The target is the B12-binding N-terminal domain of monomethylamine corrinoid protein 1 from Methanosarcina mazei.

Target sequence: MANQEIFDKLTNAIVTQDIAGCAKLTQEALDAGISPLDIITKGLSPGMKIIGDKFEAAEIFLPQIMMSGKAMSSAMEILTPELEKTKVEGE

Starting antibody Fv, numbered sequentially along each chain: VH: QVQLVQSGAEVKKPGASVKVSCKAFGYFFEFFFMHWVRQAPGQGLEWVGWILPYFGVTNYAQKFQGRVTMTRDTSISTAYMELSRLRSDDTAVYYCARMPQPGRKNSIWGQGTMVTVSS VL: DIQMTQSPSSVSASVGDRVTIACRASESVSNELNWYQQRPGKAPQLLIYAGSKLQSGVPSRFSGSGSGTDFTLTINSLQPEDFATYYCQQSYELPITFGGGTKLEIK

Backbone model:
């Protein structure tokens, strides 16, 4: 599918605290050949920014930000080995 | 290698404050919860709290509420725990740790920082 | 707060023995129970996560079982390096809580 659609789904998974869905979408993005860095910068990090802005505006509270943090962590567990491969090769 | 490296031992008097640092290597520091756990000599493990570095959001065990502050500097991948109004029963080794979350296996602990509170 | 009760608080055993350590939660923690090993003067190290899953690099003589409130850590055929203190820890809800520890000593 188009990479922007995958990025939008990743962003939404963070924003909606979909921990399992975030992990699944991250793996699907990797399987589709999207670089780990693009998954982070174009999909996941925008979701974290949205959540941070809502927290600062008092629209959400600790439970929601904690769950979005867990969704991000679960995606990063999948991405970290792939980024380590890229770092070794690129360094 | 993934590792957490903590600041050195501290000796403090009652009423003082201590700030322990924890520098992360080999992983994306801001995206993983950092926990602080302490252990008094000969005693068990006691959770102090966590910080999620991306947001700077914290949660502290009730016992430490009002005396502990957890912060971070993402530019140097370093977490901090400050404990104020120290008393002798705060004497412990303080660990920073990345703990497993549900369904995930990653765990790494710092080497510990001995904080001694005595007159 | 979820209280974690470990038993026994200490056990003496010989190399080659089988040891079982129990951990009971005051309310269900589902499978969100971890086991740590701590050798004297060292930081804790993860052995078992999610109740029964073995951490990478941990020997297969370690196993975890249970769910809900009752969990066990089993060490088959003890080795000299296994004499340490063991802690259970729940991650189901805040605050994070640990069991009181079980010290495994050589007989």
């Amino acid at each position: 599918m188009a990479n922007q659609e995958i990025f939008d789904k990743l962003t939404n998974a963070i924003v909606t605290q979909d921990i399992a869905g975030c992990a699944k979408l991250t793996q699907e993005a990797l399987d589709a050949g999207i670089s780990p860095l693009d998954i982070i910068t174009k999909g996941l990090s925008p979701g974290m920014k949205i959540i941070g802005d809502k927290f600062e505006a008092a629209e959400i509270f600790l439970p929601q930000i904690m769950m979005s943090g867990k969704a991000m962590s679960s995606a990063m567990e999948i991405l970290t080995p792939e980024l380590e491969k890229t770092k070794v090769e690129g360094e | 290698q993934v590792q957490l490296v903590q600041s050195g031992a501290e000796v403090k008097k009652p009423g003082a404050s201590v700030k322990v640092s924890c520098k992360a290597f080999g992983y994306f520091f801001e995206f993983f919860f950092m926990h602080w756990v302490r252990q008094a000599p000969g005693q068990g493990l006691e959770w102090v709290g966590w910080i999620l570095p991306y947001f700077g959001v914290t949660n502290y065990a009730q016992k430490f509420q009002g005396r502990v502050t957890m912060t971070r500097d993402t530019s140097i991948s370093t977490a901090y725990m400050e404990l104020s109004r120290l008393r002798s029963d705060d004497t412990a080794v303080y660990y920073c740790a990345r703990m497993p979350q549900p369904g995930r296996k990653n765990s790494i602990w710092g080497q510990g920082t001995m904080v001694t509170v005595s007159s | 707060d979820i209280q974690m009760t470990q038993s026994p608080s200490s056990v003496s055993a010989s190399v080659g023995d089988r040891v079982t350590i129990a951990c009971r939660a005051s309310e269900s923690v589902s499978n969100e129970l971890n086991w740590y090993q701590q050798r004297p003067g060292k930081a804790p190290q993860l052995l078992i996560y999610a109740g029964s899953k073995l951490q990478s690099g941990v020997p297969s003589r370690f196993s975890g079982s249970g769910s809900g409130t009752d969990f066990t850590l089993t060490i088959n055929s003890l080795q000299p390096e296994d004499f340490a203190t063991y802690y259970c820890q729940q991650s189901y809800e805040l605050p994070i809580t640990f069991g009181g520890g079980t010290k495994l000593e050589i007989k």

All structures and binding outcomes here are computed, not measured.

The first mutant is VH p.Trp50Leu, in CDR-H2, where the tryptophan rests against target Leu62 and Met66. Between this mutant and the starting design, our baseline, neither is predicted to be the better binder, so Trp50 stays. Leucine still reaches target Met66 but loses Leu62, which suggests that this contact with Leu62 is worth little.

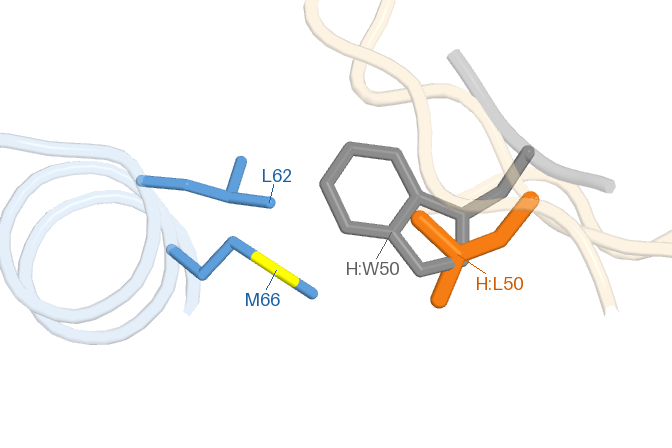
VH p.Trp50Leu, with the old side chain in gray, the new one in orange, and target Leu62 and Met66 in blue. Each close-up shows one of several predicted models, with close polar atoms joined by dashes; the text counts only contacts that most of the models share.

VH p.Asn106Thr replaces a CDR-H3 asparagine that hydrogen bonds to target Glu77. The mutant is predicted to be the stronger binder and becomes the baseline. Threonine also hydrogen bonds to that glutamate, while VH Trp50 slips off target Leu62. These contacts don't explain the gain, though a less flexible side chain might make the bond at a lower cost.

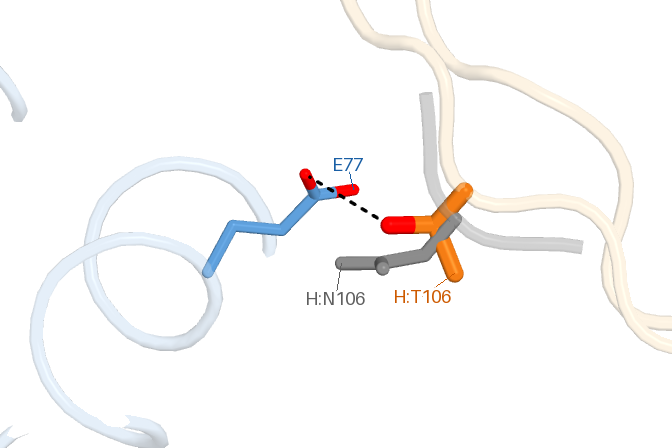
VH p.Asn106Thr beside target Glu77.

In CDR-H2, VH p.Val57Tyr changes a valine that sits against target Phe55 and Ile65. Predicted target engagement falls sharply relative to the baseline, and valine is kept. The mutant cannot be placed reliably on the target, so there are no new contacts to read. The much larger ring may be hard to accommodate without disturbing its neighbors.

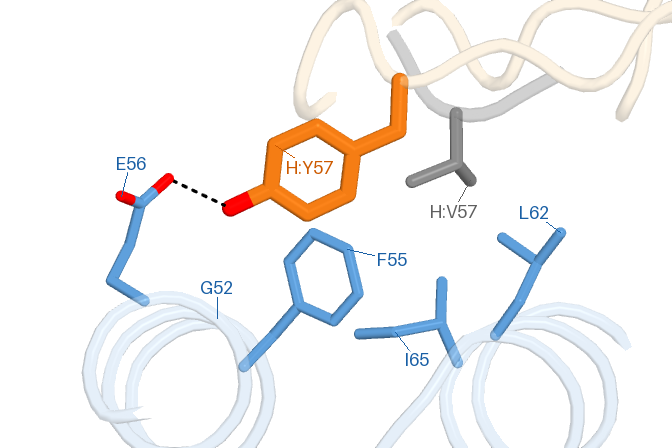
VH p.Val57Tyr with target Gly52, Phe55, Glu56, Leu62 and Ile65.

VH p.Phe31Gln is in CDR-H1, where the phenylalanine ring lies against target Met72 and Met76 and its backbone hydrogen bonds to target Ser73. Of the two designs, the baseline is by far the better predicted binder. No trustworthy bound arrangement emerges for the mutant. Methionines pair well with aromatic rings, and a polar amide is probably a poor substitute.

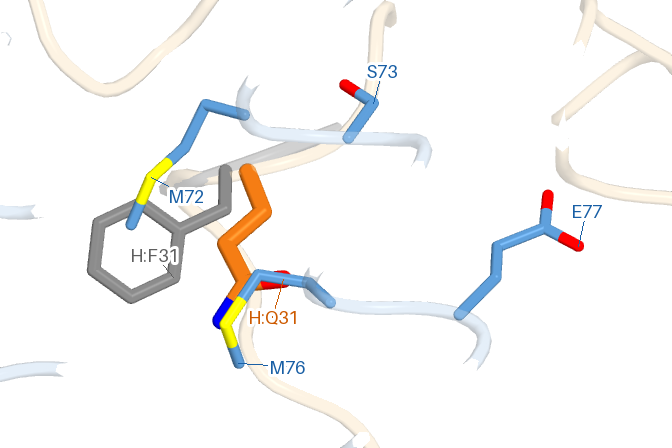
VH p.Phe31Gln, laid onto the earlier design's pose, with target Met72, Ser73, Met76 and Glu77.

The next mutant combines VH p.Phe28Ile and VH p.Gln101Ser. Phe28 in CDR-H1 touches target Met76 and Leu83, while Gln101 in CDR-H3 hydrogen bonds to the backbone of target Lys70 and leans on target Ser73. The pair gives a much weaker predicted binder and is dropped. Its position on the target is uncertain. Serine may be too short to reach the backbone, but this mutant cannot separate the two effects.

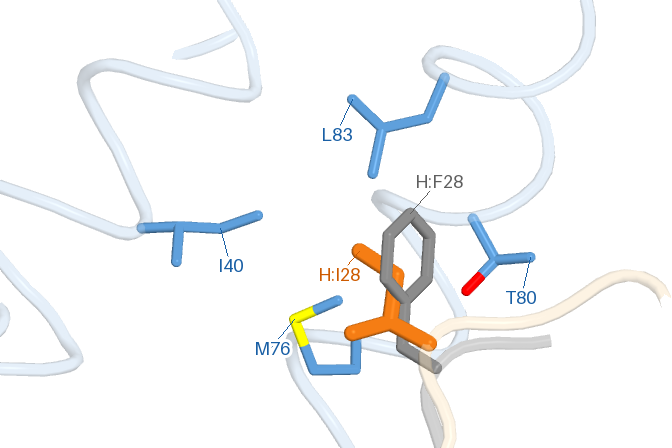
VH p.Phe28Ile with target Ile40, Met76, Thr80 and Leu83.

VH p.Phe31Ile puts a branched aliphatic side chain in place of the ring that contacts target Met72 and Met76. The computed effect is a large drop in engagement, so the baseline stands. Again the complex is too uncertain to inspect. Hydrophobicity alone seems insufficient here, perhaps because isoleucine lacks the ring's reach and flat face.

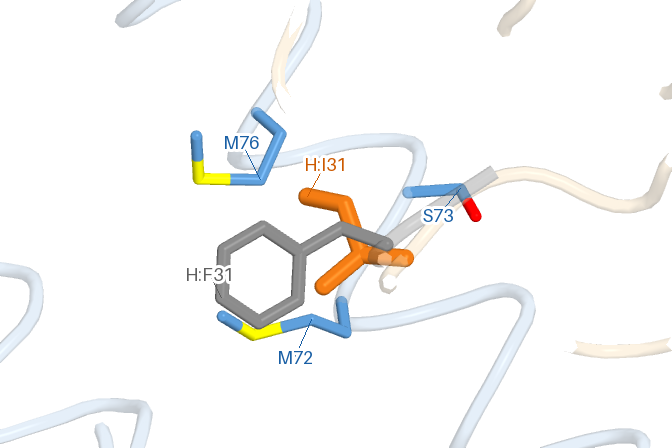
VH p.Phe31Ile, superposed on the earlier design's pose, with target Met72, Ser73 and Met76.

VH p.Leu52Tyr replaces a CDR-H2 leucine that only grazes target Gly69. Of mutant and baseline, the mutant is predicted to bind far better, and it is carried forward. Tyrosine fits against target Met48 and Gly69 and hydrogen bonds to the Gly69 backbone, while VH Phe33 gives up its contact with that glycine. A glycine leaves the helix backbone accessible, and tyrosine probably gains by filling the space and bringing a hydroxyl within bonding distance.

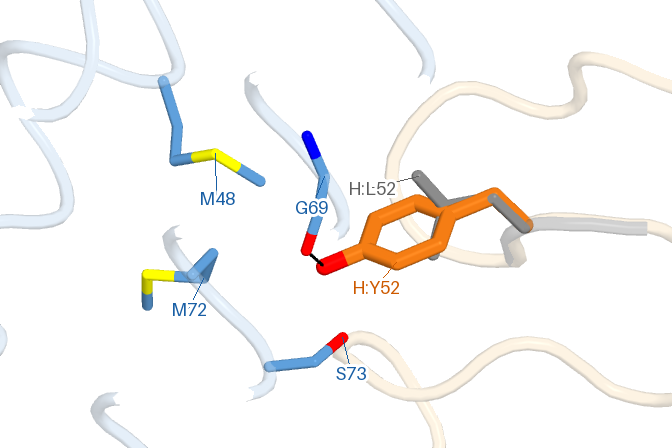
VH p.Leu52Tyr with target Met48, Gly69, Met72 and Ser73.

VH p.Thr106Asp changes the threonine that hydrogen bonds to target Glu77. This mutant is the weaker binder in the prediction, so threonine stays. Aspartate makes only marginal contact with the glutamate, and the salt bridge from VH Arg98 to target Glu77 disappears. VH Gln101 also trades a hydrogen bond to target Ser73 for packing against target Lys70. Repulsion between the two carboxylates is a likely cause of the decline.

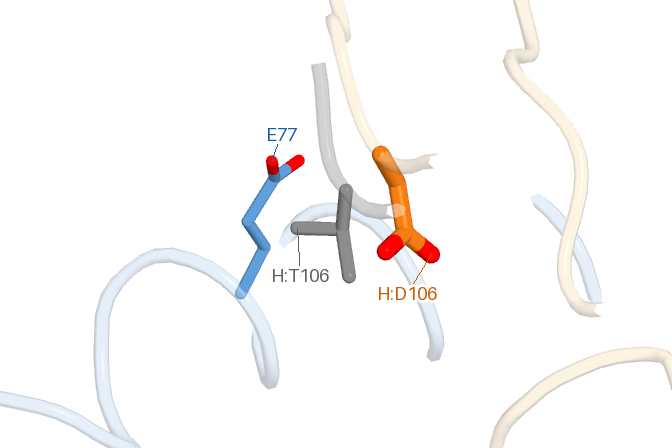
VH p.Thr106Asp beside target Glu77.

VH p.Phe31Ala trims the side chain lying on target Met72 and Met76 to a methyl group. Modelled engagement is greatly reduced, and the baseline is unchanged. There is no dependable model of the bound mutant. Alanine could in principle still make the backbone hydrogen bond to target Ser73, so the missing ring is the likelier problem, as with glutamine and isoleucine.

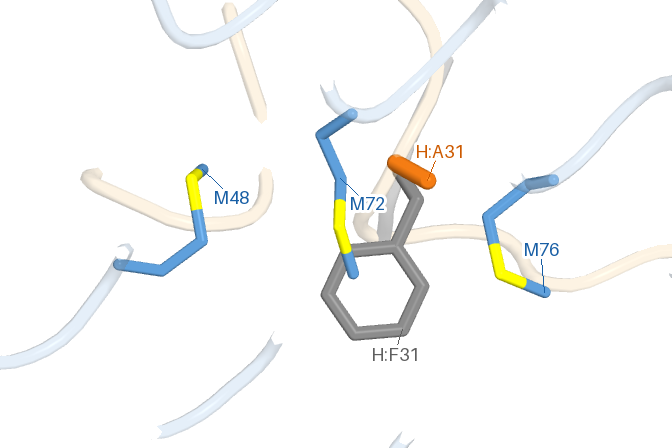
VH p.Phe31Ala with target Met48, Met72 and Met76.

VH p.Tyr52His puts a smaller ring where tyrosine contacts target Met48 and Gly69 and bonds to the glycine's backbone. The better predicted binder is the baseline, by a wide margin. Histidine only brushes those residues and makes no such bond. VH Phe31 loses its backbone hydrogen bond to target Ser73, and VH Phe33 shifts from target Lys70 to Gly69. Like leucine, histidine appears too short to span the gap.

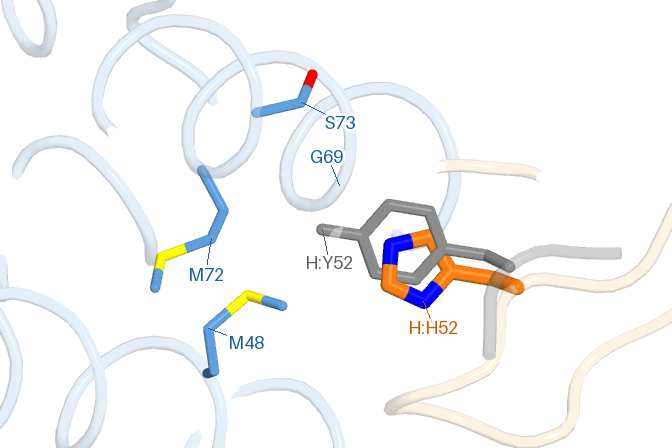
VH p.Tyr52His with target Met48, Gly69, Met72 and Ser73.

VH p.Thr106Ile keeps the branched shape but removes the hydroxyl from the residue hydrogen bonded to target Glu77. The mutant is expected to bind much more weakly and is set aside. Isoleucine rests against the glutamate without bonding to it, and VH Gln101 again swaps its bond to target Ser73 for contact with target Lys70. Together with the aspartate result, this suggests that the position needs a hydrogen bond donor.

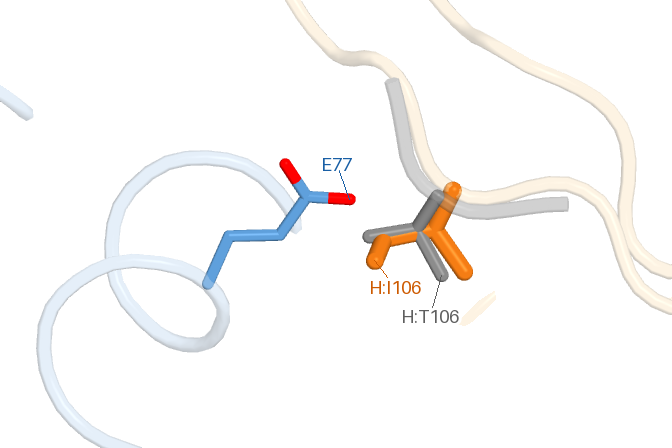
VH p.Thr106Ile beside target Glu77.

VH p.Phe28Ile now comes paired with VL p.Leu94Asp. The phenylalanine contacts target Met76 and Leu83, and the leucine, in CDR-L3, by now hardly reaches target Met66. Predicted engagement improves greatly, and both replacements join the baseline. VH Ile28 keeps target Met76 but loses Leu83, while VL Asp94 remains at the fringe of target Met66. The contacts don't account for the gain, and neither replacement can be credited alone. The result does cast suspicion on VH p.Gln101Ser in the earlier pair, although the backgrounds differ.

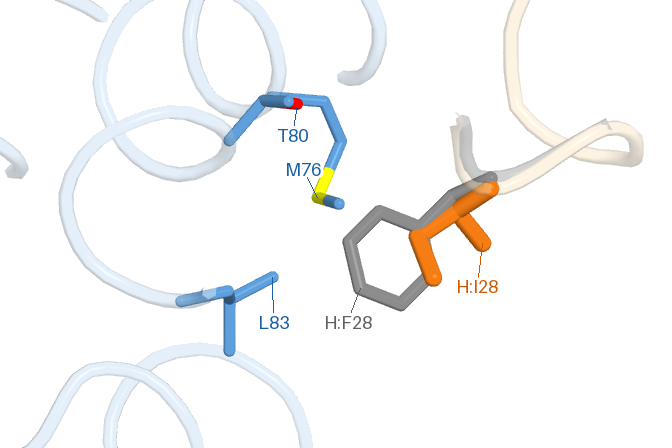
VH p.Phe28Ile with target Met76, Thr80 and Leu83.

VH p.Phe32Gln replaces a CDR-H1 ring that lies across target Ser73, Met76 and Glu77. Neither mutant nor baseline comes out ahead in predicted binding, so phenylalanine is retained. Glutamine touches target Ser73 and hydrogen bonds to its backbone. VH Tyr52 gains a hydrogen bond to that serine, VH Gln101 stops packing against it, and VH Phe33 picks up target Gly69. The new polar contacts plausibly offset the lost packing.

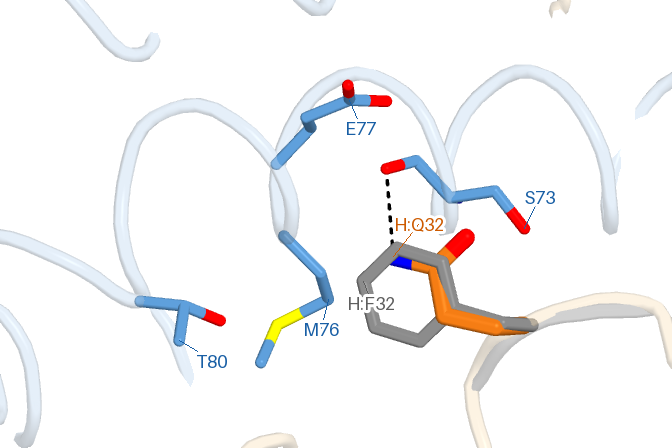
VH p.Phe32Gln with target Ser73, Met76, Glu77 and Thr80.

VH p.Phe55Met and VH p.Val57Tyr are made together in CDR-H2. VH Phe55 covers target Met48, Ile51, Gly52 and Ile65, and VH Val57 meets the target's own Phe55 and Ile65. The double mutant is computed to be a far weaker binder and is not kept. Methionine holds target Met48 and Ile65 but loses Ile51 and Gly52. Tyrosine keeps the valine's partners and adds a hydrogen bond to target Glu56.

Nearby, VH Tyr52 loses its bond to the backbone of target Gly69, VH Phe33 moves onto that glycine, and VH Trp50 loses a contact with target Leu62 that the baseline had regained. Since VH p.Val57Tyr alone was very costly earlier, it may be enough to explain this result, leaving the methionine's effect unknown.

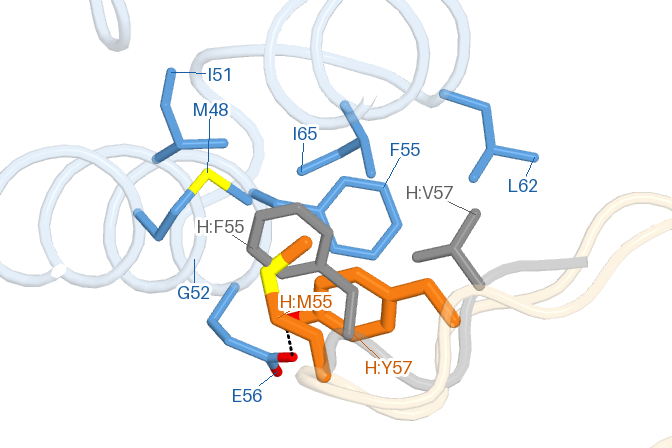
VH p.Phe55Met and VH p.Val57Tyr with target Met48, Ile51, Gly52, Phe55, Glu56, Leu62 and Ile65.

Another CDR-H2 pair is VH p.Tyr52Leu with VH p.Tyr54His. Both tyrosines touch target Met48, and Tyr52 also sits on target Gly69 and bonds to its backbone. Predicted engagement is much reduced, so both tyrosines stay. Histidine keeps the contact with target Met48, but leucine merely skims target Gly69, which VH Phe33 now touches. Undoing the earlier gain at VH position 52 probably explains much of the loss, though histidine may contribute.

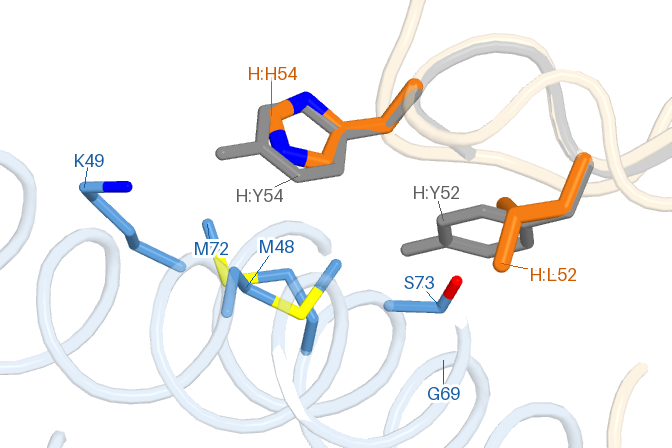
VH p.Tyr52Leu and VH p.Tyr54His with target Met48, Lys49, Gly69, Met72 and Ser73.

VH p.Phe31Tyr adds a hydroxyl to the ring that rests on target Met72 and Met76. Of the two designs, neither is the better predicted binder, and the baseline keeps phenylalanine. Tyrosine preserves the methionine contacts and the backbone hydrogen bond to target Ser73. That supports the idea that the aromatic ring is what matters here.

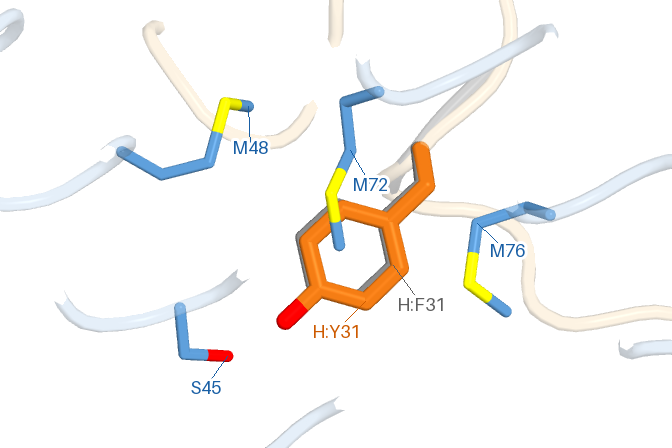
VH p.Phe31Tyr with target Ser45, Met48, Met72 and Met76.

VH p.Phe33Trp enlarges a CDR-H1 ring that sits against target Met66 and Lys70. The mutant is predicted to bind far more weakly than the baseline and is dropped. Tryptophan keeps those partners and adds target Gly69, but VH Tyr52 loses its hydrogen bond there. Target Leu62 passes from VH Trp50 and Asn59 to VH Val57, and VH Ile28 reaches target Leu83. The bigger ring seems to crowd VH Tyr52 and shift the whole fit.

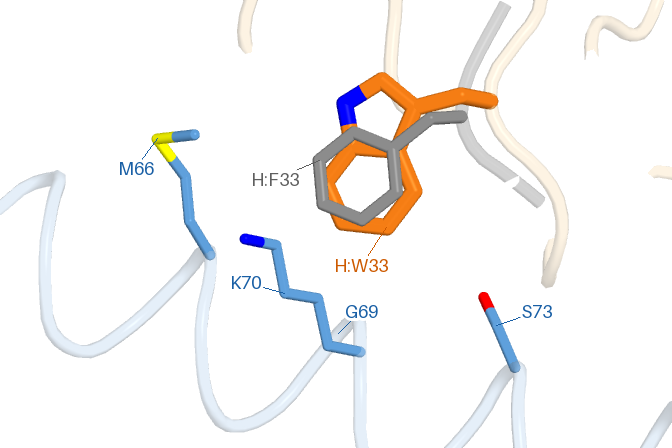
VH p.Phe33Trp with target Met66, Gly69, Lys70 and Ser73.

The best design overall carries VH p.Phe28Ile, VH p.Leu52Tyr, VH p.Asn106Thr and VL p.Leu94Asp. It is predicted to bind far better than the start, and its interface is modelled with confidence.

Final sequence: VH: QVQLVQSGAEVKKPGASVKVSCKAFGYIFEFFFMHWVRQAPGQGLEWVGWIYPYFGVTNYAQKFQGRVTMTRDTSISTAYMELSRLRSDDTAVYYCARMPQPGRKTSIWGQGTMVTVSS VL: DIQMTQSPSSVSASVGDRVTIACRASESVSNELNWYQQRPGKAPQLLIYAGSKLQSGVPSRFSGSGSGTDFTLTINSLQPEDFATYYCQQSYEDPITFGGGTKLEIK

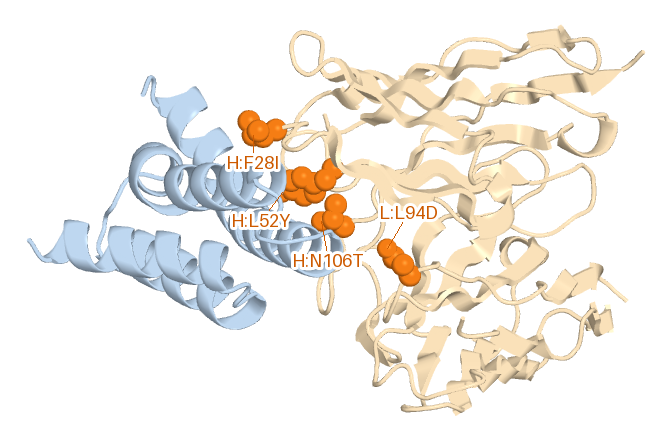
The whole final complex, with the target in pale blue, the binder in pale orange, and side chains that differ from the start as orange spheres.

Against this target, the predictions favor aromatic rings from CDR-H1 and CDR-H2 on the methionine-rich helices. VH position 31 needs phenylalanine or tyrosine against target Met72 and Met76, and VH position 52 does best with a tyrosine that reaches the backbone of target Gly69. VH Phe33 and Val57 appear well sized as they are. VH Tyr54 and Phe55 cover the patch around target Met48, though neither is tested alone.

On the polar side, the predictions favor a small neutral donor, VH Thr106, at target Glu77. They also suggest preserving the VH Arg98 salt bridge and, less certainly, VH Gln101. VH Ile28 and VL Asp94 are supported only as a pair, while VH positions 50 and 32 tolerate leucine and glutamine, respectively.

The replacements to avoid, by these predictions, are all in VH: a nonaromatic residue at 31, a shorter side chain at 52, extra bulk at 33 or 57, and an acidic or purely hydrophobic residue at 106. Added contacts do not appear to pay when they come at the cost of the hydrogen bond from VH Tyr52 to the target's backbone.